Design review of a nanobody against a RelE/ParE family toxin

The nanobody covers one face of a helix, neighboring strands and loops, and the N-terminus of its target, a type II toxin-antitoxin system RelE/ParE family toxin from Gammaproteobacteria. This surface mixes acidic side chains with tryptophans and aliphatic groups. All structures and binding effects described here are computed, not measured.

Target sequence: MKTVVETENFEKKSNKIWTESEKEDFITWIAVRYKDGDVISGAQGVRKVRWRQGHSGKSGGVRVIYFNYLDDGEVWLLDIYPKNQQDNIKPTDAKKLKGDAK

Starting nanobody: QVQLVESGGGLVQAGGSLRLSCAASGFTISTYATHWYRQAPGKEREWVAAIFRVNDATHYADSVKGRFTISRDNAKNTVYLQMNSLKPEDTAVYYCNVMRYRPRRDLTSYWGQGTQVTVSS

Co-folded model of the target and the binder:
Amino acid sequence: MKTVVETENFEKKSNKIWTESEKEDFITWIAVRYKDGDVISGAQGVRKVRWRQGHSGKSGGVRVIYFNYLDDGEVWLLDIYPKNQQDNIKPTDAKKLKGDAK
Amino acid sequence: QVQLVESGGGLVQAGGSLRLSCAASGFTISTYATHWYRQAPGKEREWVAAIFRVNDATHYADSVKGRFTISRDNAKNTVYLQMNSLKPEDTAVYYCNVMRYRPRRDLTSYWGQGTQVTVSS
């Protein structure tokens, strides 16, 4: 189980998308399942994962951008956006999110 | 005092069933996400299943999908793991873990002591 850290960017965006309980459910899952997300090629280990909860008949789910810092035992949540508004994140943007987080 | 107690383990033949219980005292289990893990001798602890707060959503490891069912009984303050079609590779100590996240990066968790499950061929 990893420590989960919200960046300021993630906190602000997730508060507009999720209820407190929805955010908690994701965080308690990613703390354990941080390896389930796809590595973004060329983004120095930044990962993306889709998360969907509850509503099968709606435009649902989000994509979360995150990084697992091995030396700190921490998972840093970098960005979130609704799936229906997604373009694939560019590797350079993913690297920038990681670099800006610390 | 906050406590989680697992029970329901034992010796069972392959193809058999067991129901594990994770009973909470000192807190309300439905306000936490609950996970089951298992640890076989000489192996790292492996995640098995979870039940979450929103809509009682459930998730399972691929190795147990279709065979195991996690559920919660709020009146008894207890989470269950129904294990069907048991295989020798399911032999392990099974642990329940509850987790709660607070907005300021506080991940709170509690563990039970574990219950042994042994599946004979």

Numbering is sequential along each chain rather than by an antibody scheme. Edits are always in the nanobody, and each candidate is compared with the parent, the best design so far.

The first candidate is Tyr101Phe/Arg105Leu/Ser109Phe, all in CDR3. Tyr101 hydrogen-bonds to target Glu6 and lies against Glu24 and Ile27, Ser109 touches target Met1, and Arg105 has no stable partner. The candidate severely underperforms in silico and yields no reliable complex. The missing hydroxyl or the added bulk could be responsible.

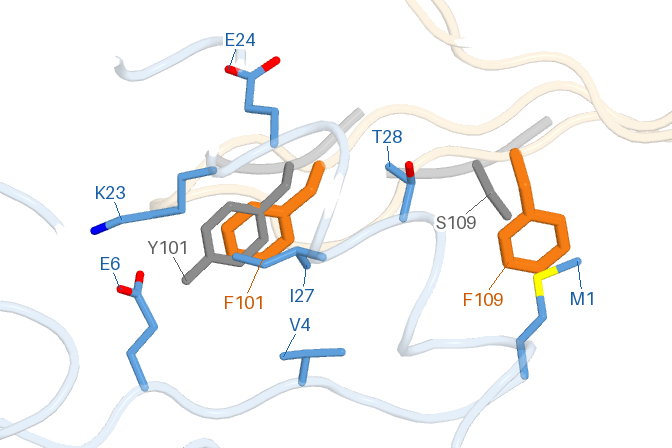
Tyr101Phe/Ser109Phe near target Met1, Glu6, Glu24 and Ile27, with old side chains gray, new ones orange and target residues blue. These views use one predicted model apiece and draw its polar contacts as dashes; a bond that most other predictions lack is treated as absent in the text.

Phe52Leu/Ala57Ser changes CDR2, where Phe52 rests on target Asp25, Trp29 and Trp51 and Ala57 grazes Gln53. The modelled interaction gets stronger, and this becomes the parent. Leu52 gives up target Trp29, which nanobody His59 now reaches, while Ser57 makes no lasting contact. The smaller leucine may let its neighbors settle closer.

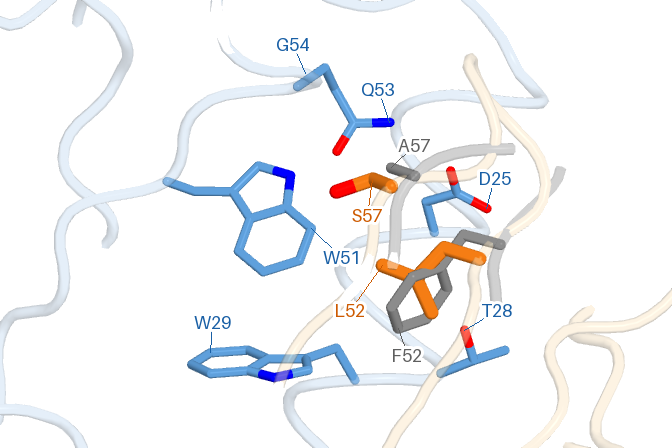
Phe52Leu/Ala57Ser beside target Asp25, Trp29, Trp51 and Gln53.

Val54Gln/His59Phe also lies in CDR2. Val54 touches target Ser21, Glu22 and Asp25, and His59 meets Trp29 and Trp51. Predicted binding is essentially unchanged, so the parent stays. Gln54 loses the packing but keeps a backbone hydrogen bond to target Asp25, and Phe59 covers both tryptophans.

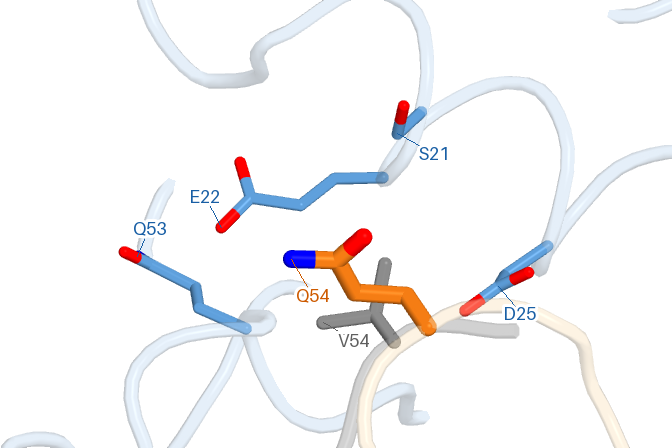
Val54Gln near target Ser21, Glu22 and Asp25.

Tyr101Trp enlarges the ring that hydrogen-bonds to target Glu6 and lies along Glu24 and Ile27. The candidate performs about as well in silico and is not adopted. Tryptophan loses that bond but packs against target Glu6, Lys23, Glu24 and Ile27, so broader contact may compensate.

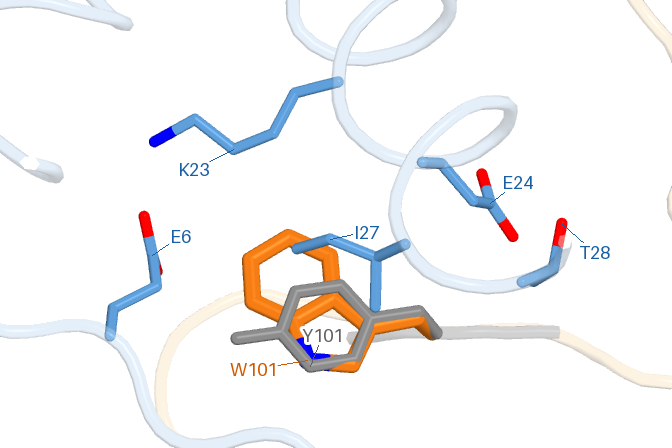
Tyr101Trp among target Glu6, Lys23, Glu24 and Ile27.

In Arg53Tyr/Arg100Ile, CDR2 Arg53 starts with a salt bridge to target Glu24, while CDR3 Arg100 only brushes Glu24 and Thr28. The pair is expected to reduce affinity and is dropped. Tyr53 touches target Ser21 and keeps the backbone bond to Asp25, but the salt bridge is gone, a plausible cost on this acidic helix.

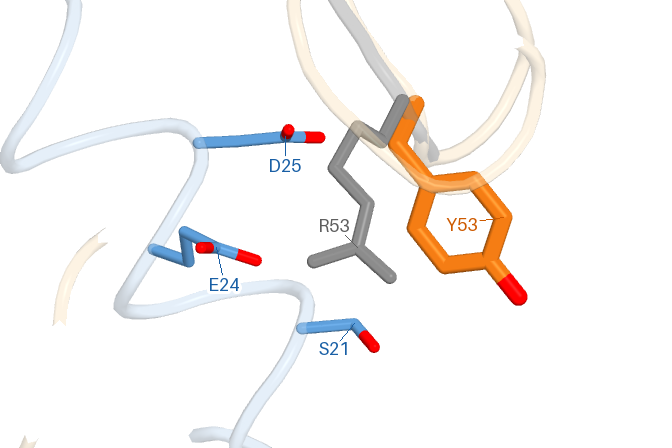
Arg53Tyr beside target Ser21, Glu24 and Asp25.

His35Tyr/His59Arg/Met99Val spans all three CDRs. His35 touches target Val32, His59 the two tryptophans, and Met99 the target's Met1, Thr28 and Val32. This candidate is predicted to bind worse and is set aside. Tyr35 and Arg59 gain hydrogen bonds to the target backbone, but nanobody positions 35, 47 and 99 all lose target Val32. The polar gains may not repay that lost packing.

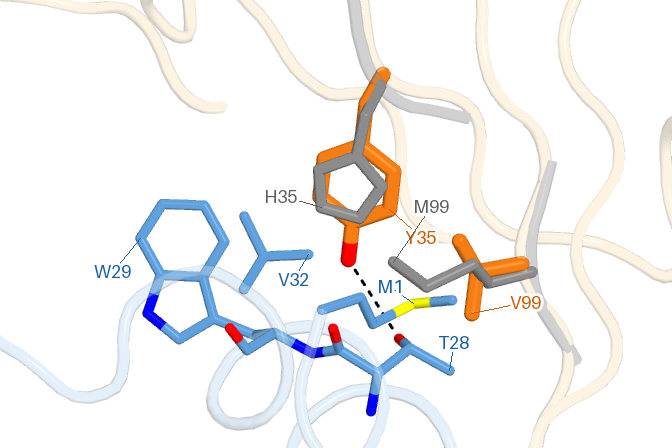
His35Tyr/Met99Val near target Met1, Thr28, Trp29 and Val32.

Met99Leu alone replaces the CDR3 side chain lying across target Met1, Thr28 and Val32. It is predicted to bind more tightly and becomes the parent. Leu99 retains target Met1 and Thr28, and nanobody His35 gains a hydrogen bond to the Thr28 backbone. Leucine is less flexible than methionine and may fit at a lower cost, even without reaching Val32.

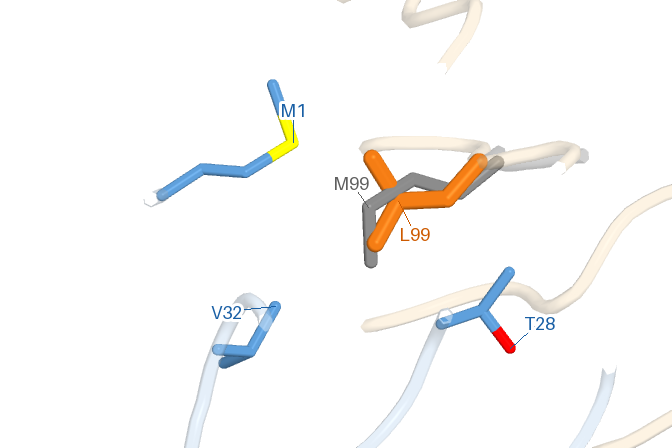
Met99Leu with target Met1, Thr28 and Val32.

Leu52Ile/Arg53Trp/Tyr101Asp alters the residues contacting target Asp25 and Trp51, Glu24, and Glu6, respectively. It is predicted to bind far worse, with no credible docked arrangement, and is discarded. Removing a positive charge and adding a negative one near the target's glutamates probably hurts, though no edit is isolated.

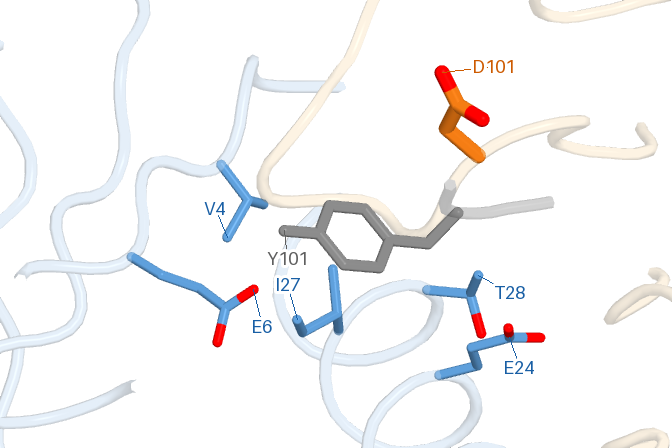
Tyr101Asp, laid onto the parent's pose, near target Glu6, Glu24 and Ile27.

Leu52Phe/Ser57Ala restores the starting residues where Leu52 touches target Asp25 and Trp51 and Ser57 skims Gln53 and Gly54. The modelled interaction gets weaker, so leucine and serine stay. Phe52 regains target Trp29 as nanobody His59 loses it, suggesting that the two rings compete for this surface.

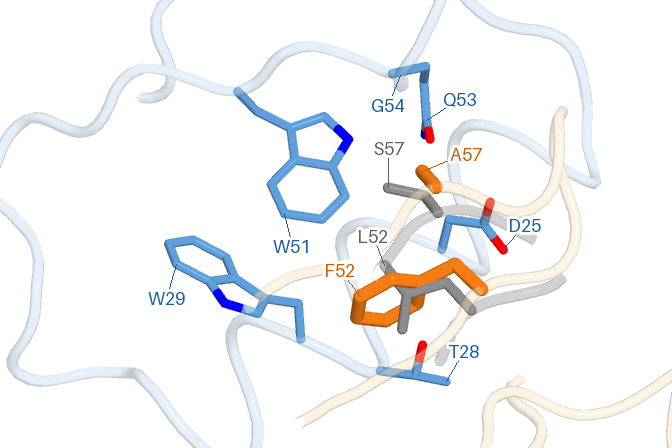
Leu52Phe/Ser57Ala near target Asp25, Trp29, Trp51 and Gln53.

Next comes Arg53Lys/His59Phe/Leu107Ile. Arg53 pairs with target Glu24, His59 contacts Trp29 and Trp51, and CDR3 Leu107 touches Met1 and Thr28. The combination is expected to enhance affinity and becomes the parent. Lys53 keeps the salt bridge and packs against target Glu24 and Asp25, Phe59 holds both tryptophans, and Ile107 retains only Met1. Nanobody Asn55 and Ser57 engage target Gln53, while some contacts with Thr28 and Val32 disappear. A closer CDR2 fit may explain the gain, which belongs to the edits together.

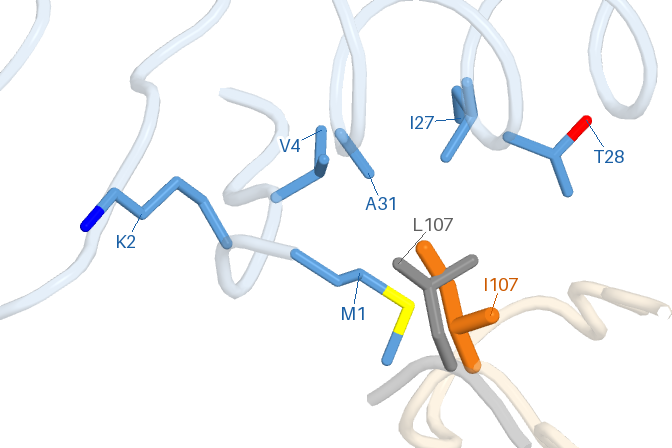
Leu107Ile near target Met1, Ile27 and Thr28.

His35Leu/Tyr101Leu replaces the CDR1 contact with target Val32 and the CDR3 ring spanning Glu6, Glu24 and Ile27. Predicted binding is much weaker, and the parent stands. Leu35 shifts to target Thr28, Leu101 keeps only Glu24, and the Asn55 and Ser57 contacts with target Gln53 vanish. Leucine at 101 seems to offer neither tyrosine's hydrogen bond nor tryptophan's breadth.

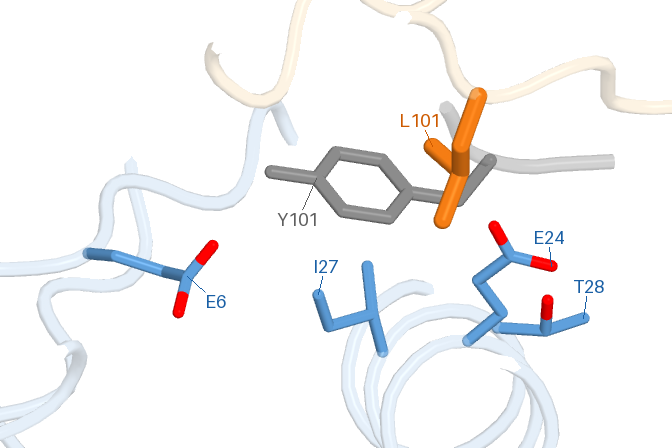
Tyr101Leu beside target Glu6, Glu24 and Ile27.

Leu52Pro/Ile107Val shortens side chains touching target Asp25 and Trp51, and target Met1, respectively. It underperforms by a wide margin in silico and is not kept. Val107 reaches more of the target, including Ile27, Thr28 and Ala31, but Pro52 loses Trp51 and CDR2 contacts rearrange. Proline may distort that loop.

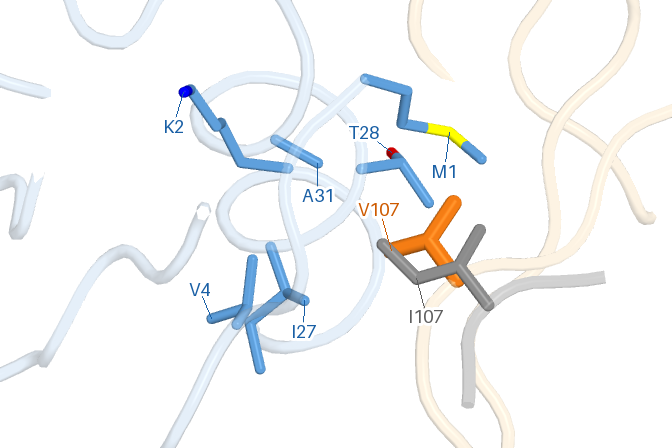
Ile107Val near target Met1, Ile27, Thr28 and Ala31.

Thr31Asp changes a CDR1 residue with no regular target contact. Expected affinity stays about the same, as does the parent. Asp31 also finds no partner, which likely explains the indifference.

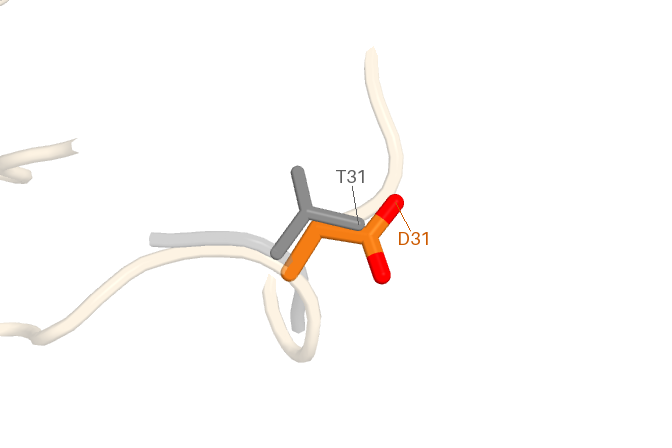
Thr31Asp, with no target residue close enough to draw.

Leu52Phe/Lys53Pro replaces the leucine against target Asp25 and Trp51 and the lysine paired with Glu24. The candidate is predicted to bind more weakly and is dropped. Proline has neither a charge nor a backbone NH, and both the salt bridge and the hydrogen bond to target Asp25 disappear. Phe52 again takes target Trp29 from position 59, so either edit could contribute.

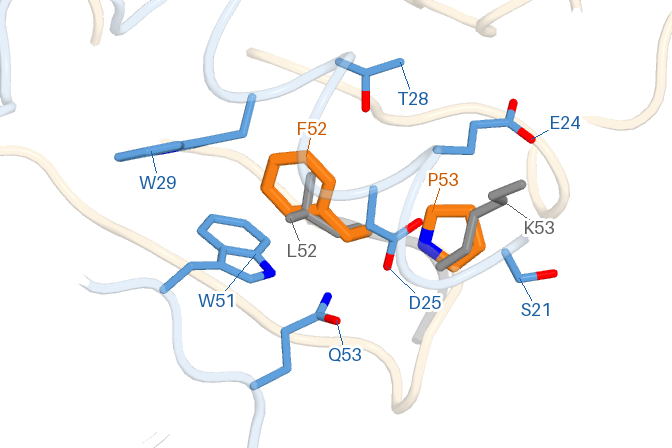
Leu52Phe/Lys53Pro with target Glu24, Asp25, Trp29 and Trp51.

Lys53Arg/Phe59Trp/Ile107Ala edits the partners of target Glu24, the two tryptophans and Met1. The modelled interaction gets far weaker, leaving the parent in place. Arg53 preserves the salt bridge and Trp59 both tryptophan contacts, but Ala107 loses its hold and the nanobody shifts. Since earlier parents carry arginine, extra bulk at 59 or lost packing at 107 seems the likelier cause.

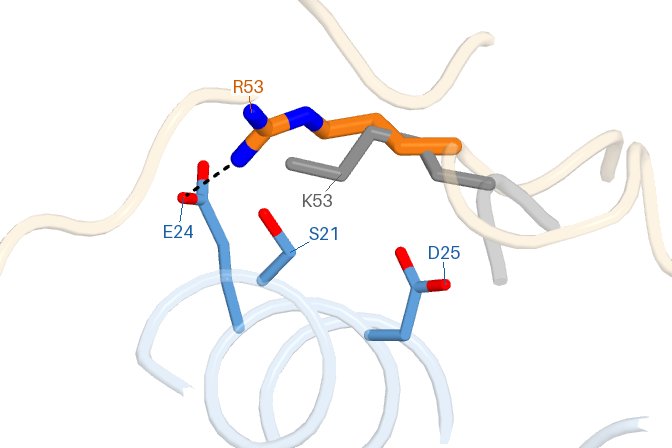
Lys53Arg beside target Ser21, Glu24 and Asp25.

In Ala33Leu/Leu52Tyr/Leu99Gly, CDR1 Ala33 originally grazes target Thr28, Leu52 meets Asp25 and Trp51, and Leu99 covers Met1 and Thr28. The candidate is predicted to bind much worse, gives no dependable complex and is discarded. Crowding at 33 and 52 and a cavity at 99 are all possible causes.

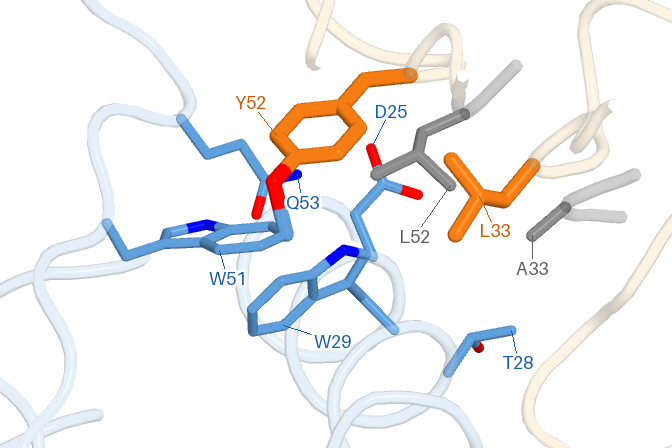
Ala33Leu/Leu52Tyr near target Asp25, Thr28, Trp29 and Trp51.

The best design carries Phe52Leu/Arg53Lys/Ala57Ser/His59Phe/Met99Leu/Leu107Ile. It far outperforms the starting nanobody in silico, and its interface is predicted with confidence.

Final nanobody: QVQLVESGGGLVQAGGSLRLSCAASGFTISTYATHWYRQAPGKEREWVAAILKVNDSTFYADSVKGRFTISRDNAKNTVYLQMNSLKPEDTAVYYCNVLRYRPRRDITSYWGQGTQVTVSS

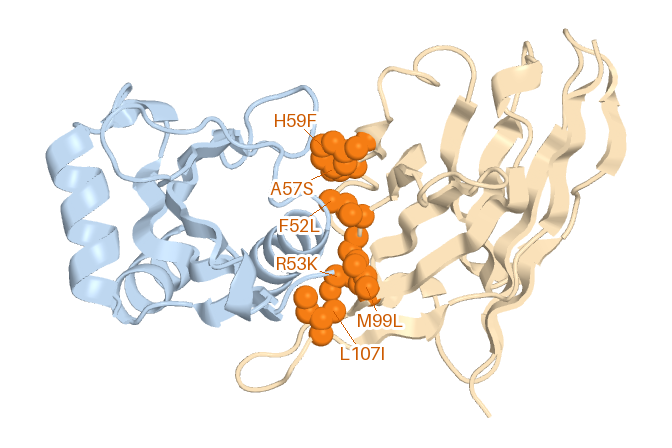
The final complex, with the target pale blue, the nanobody pale orange and side chains that differ from the start as orange spheres.

Against this target, the predictions favor a CDR2 with lysine or arginine at 53 for target Glu24, and backbone hydrogen bonds from 53 and 54 to target Asp25. They favor leucine at 52, paired with serine at 57, and a modest ring such as phenylalanine at 59 over target Trp29 and Trp51. In CDR3 they favor leucine at 99 against target Met1 and Thr28, isoleucine or leucine at 107 against Met1, and tyrosine or tryptophan at 101 along Glu24 and Ile27. His35 is worth keeping beside target Val32.

The predictions argue against proline at 52 or 53, losing the positive charge at 53, rings at 52, very small residues at 99 or 107, and anything tried at 101 other than tyrosine or tryptophan. These warnings come from combined edits and remain inferences, with Met99Leu the only predicted gain traced to a single edit.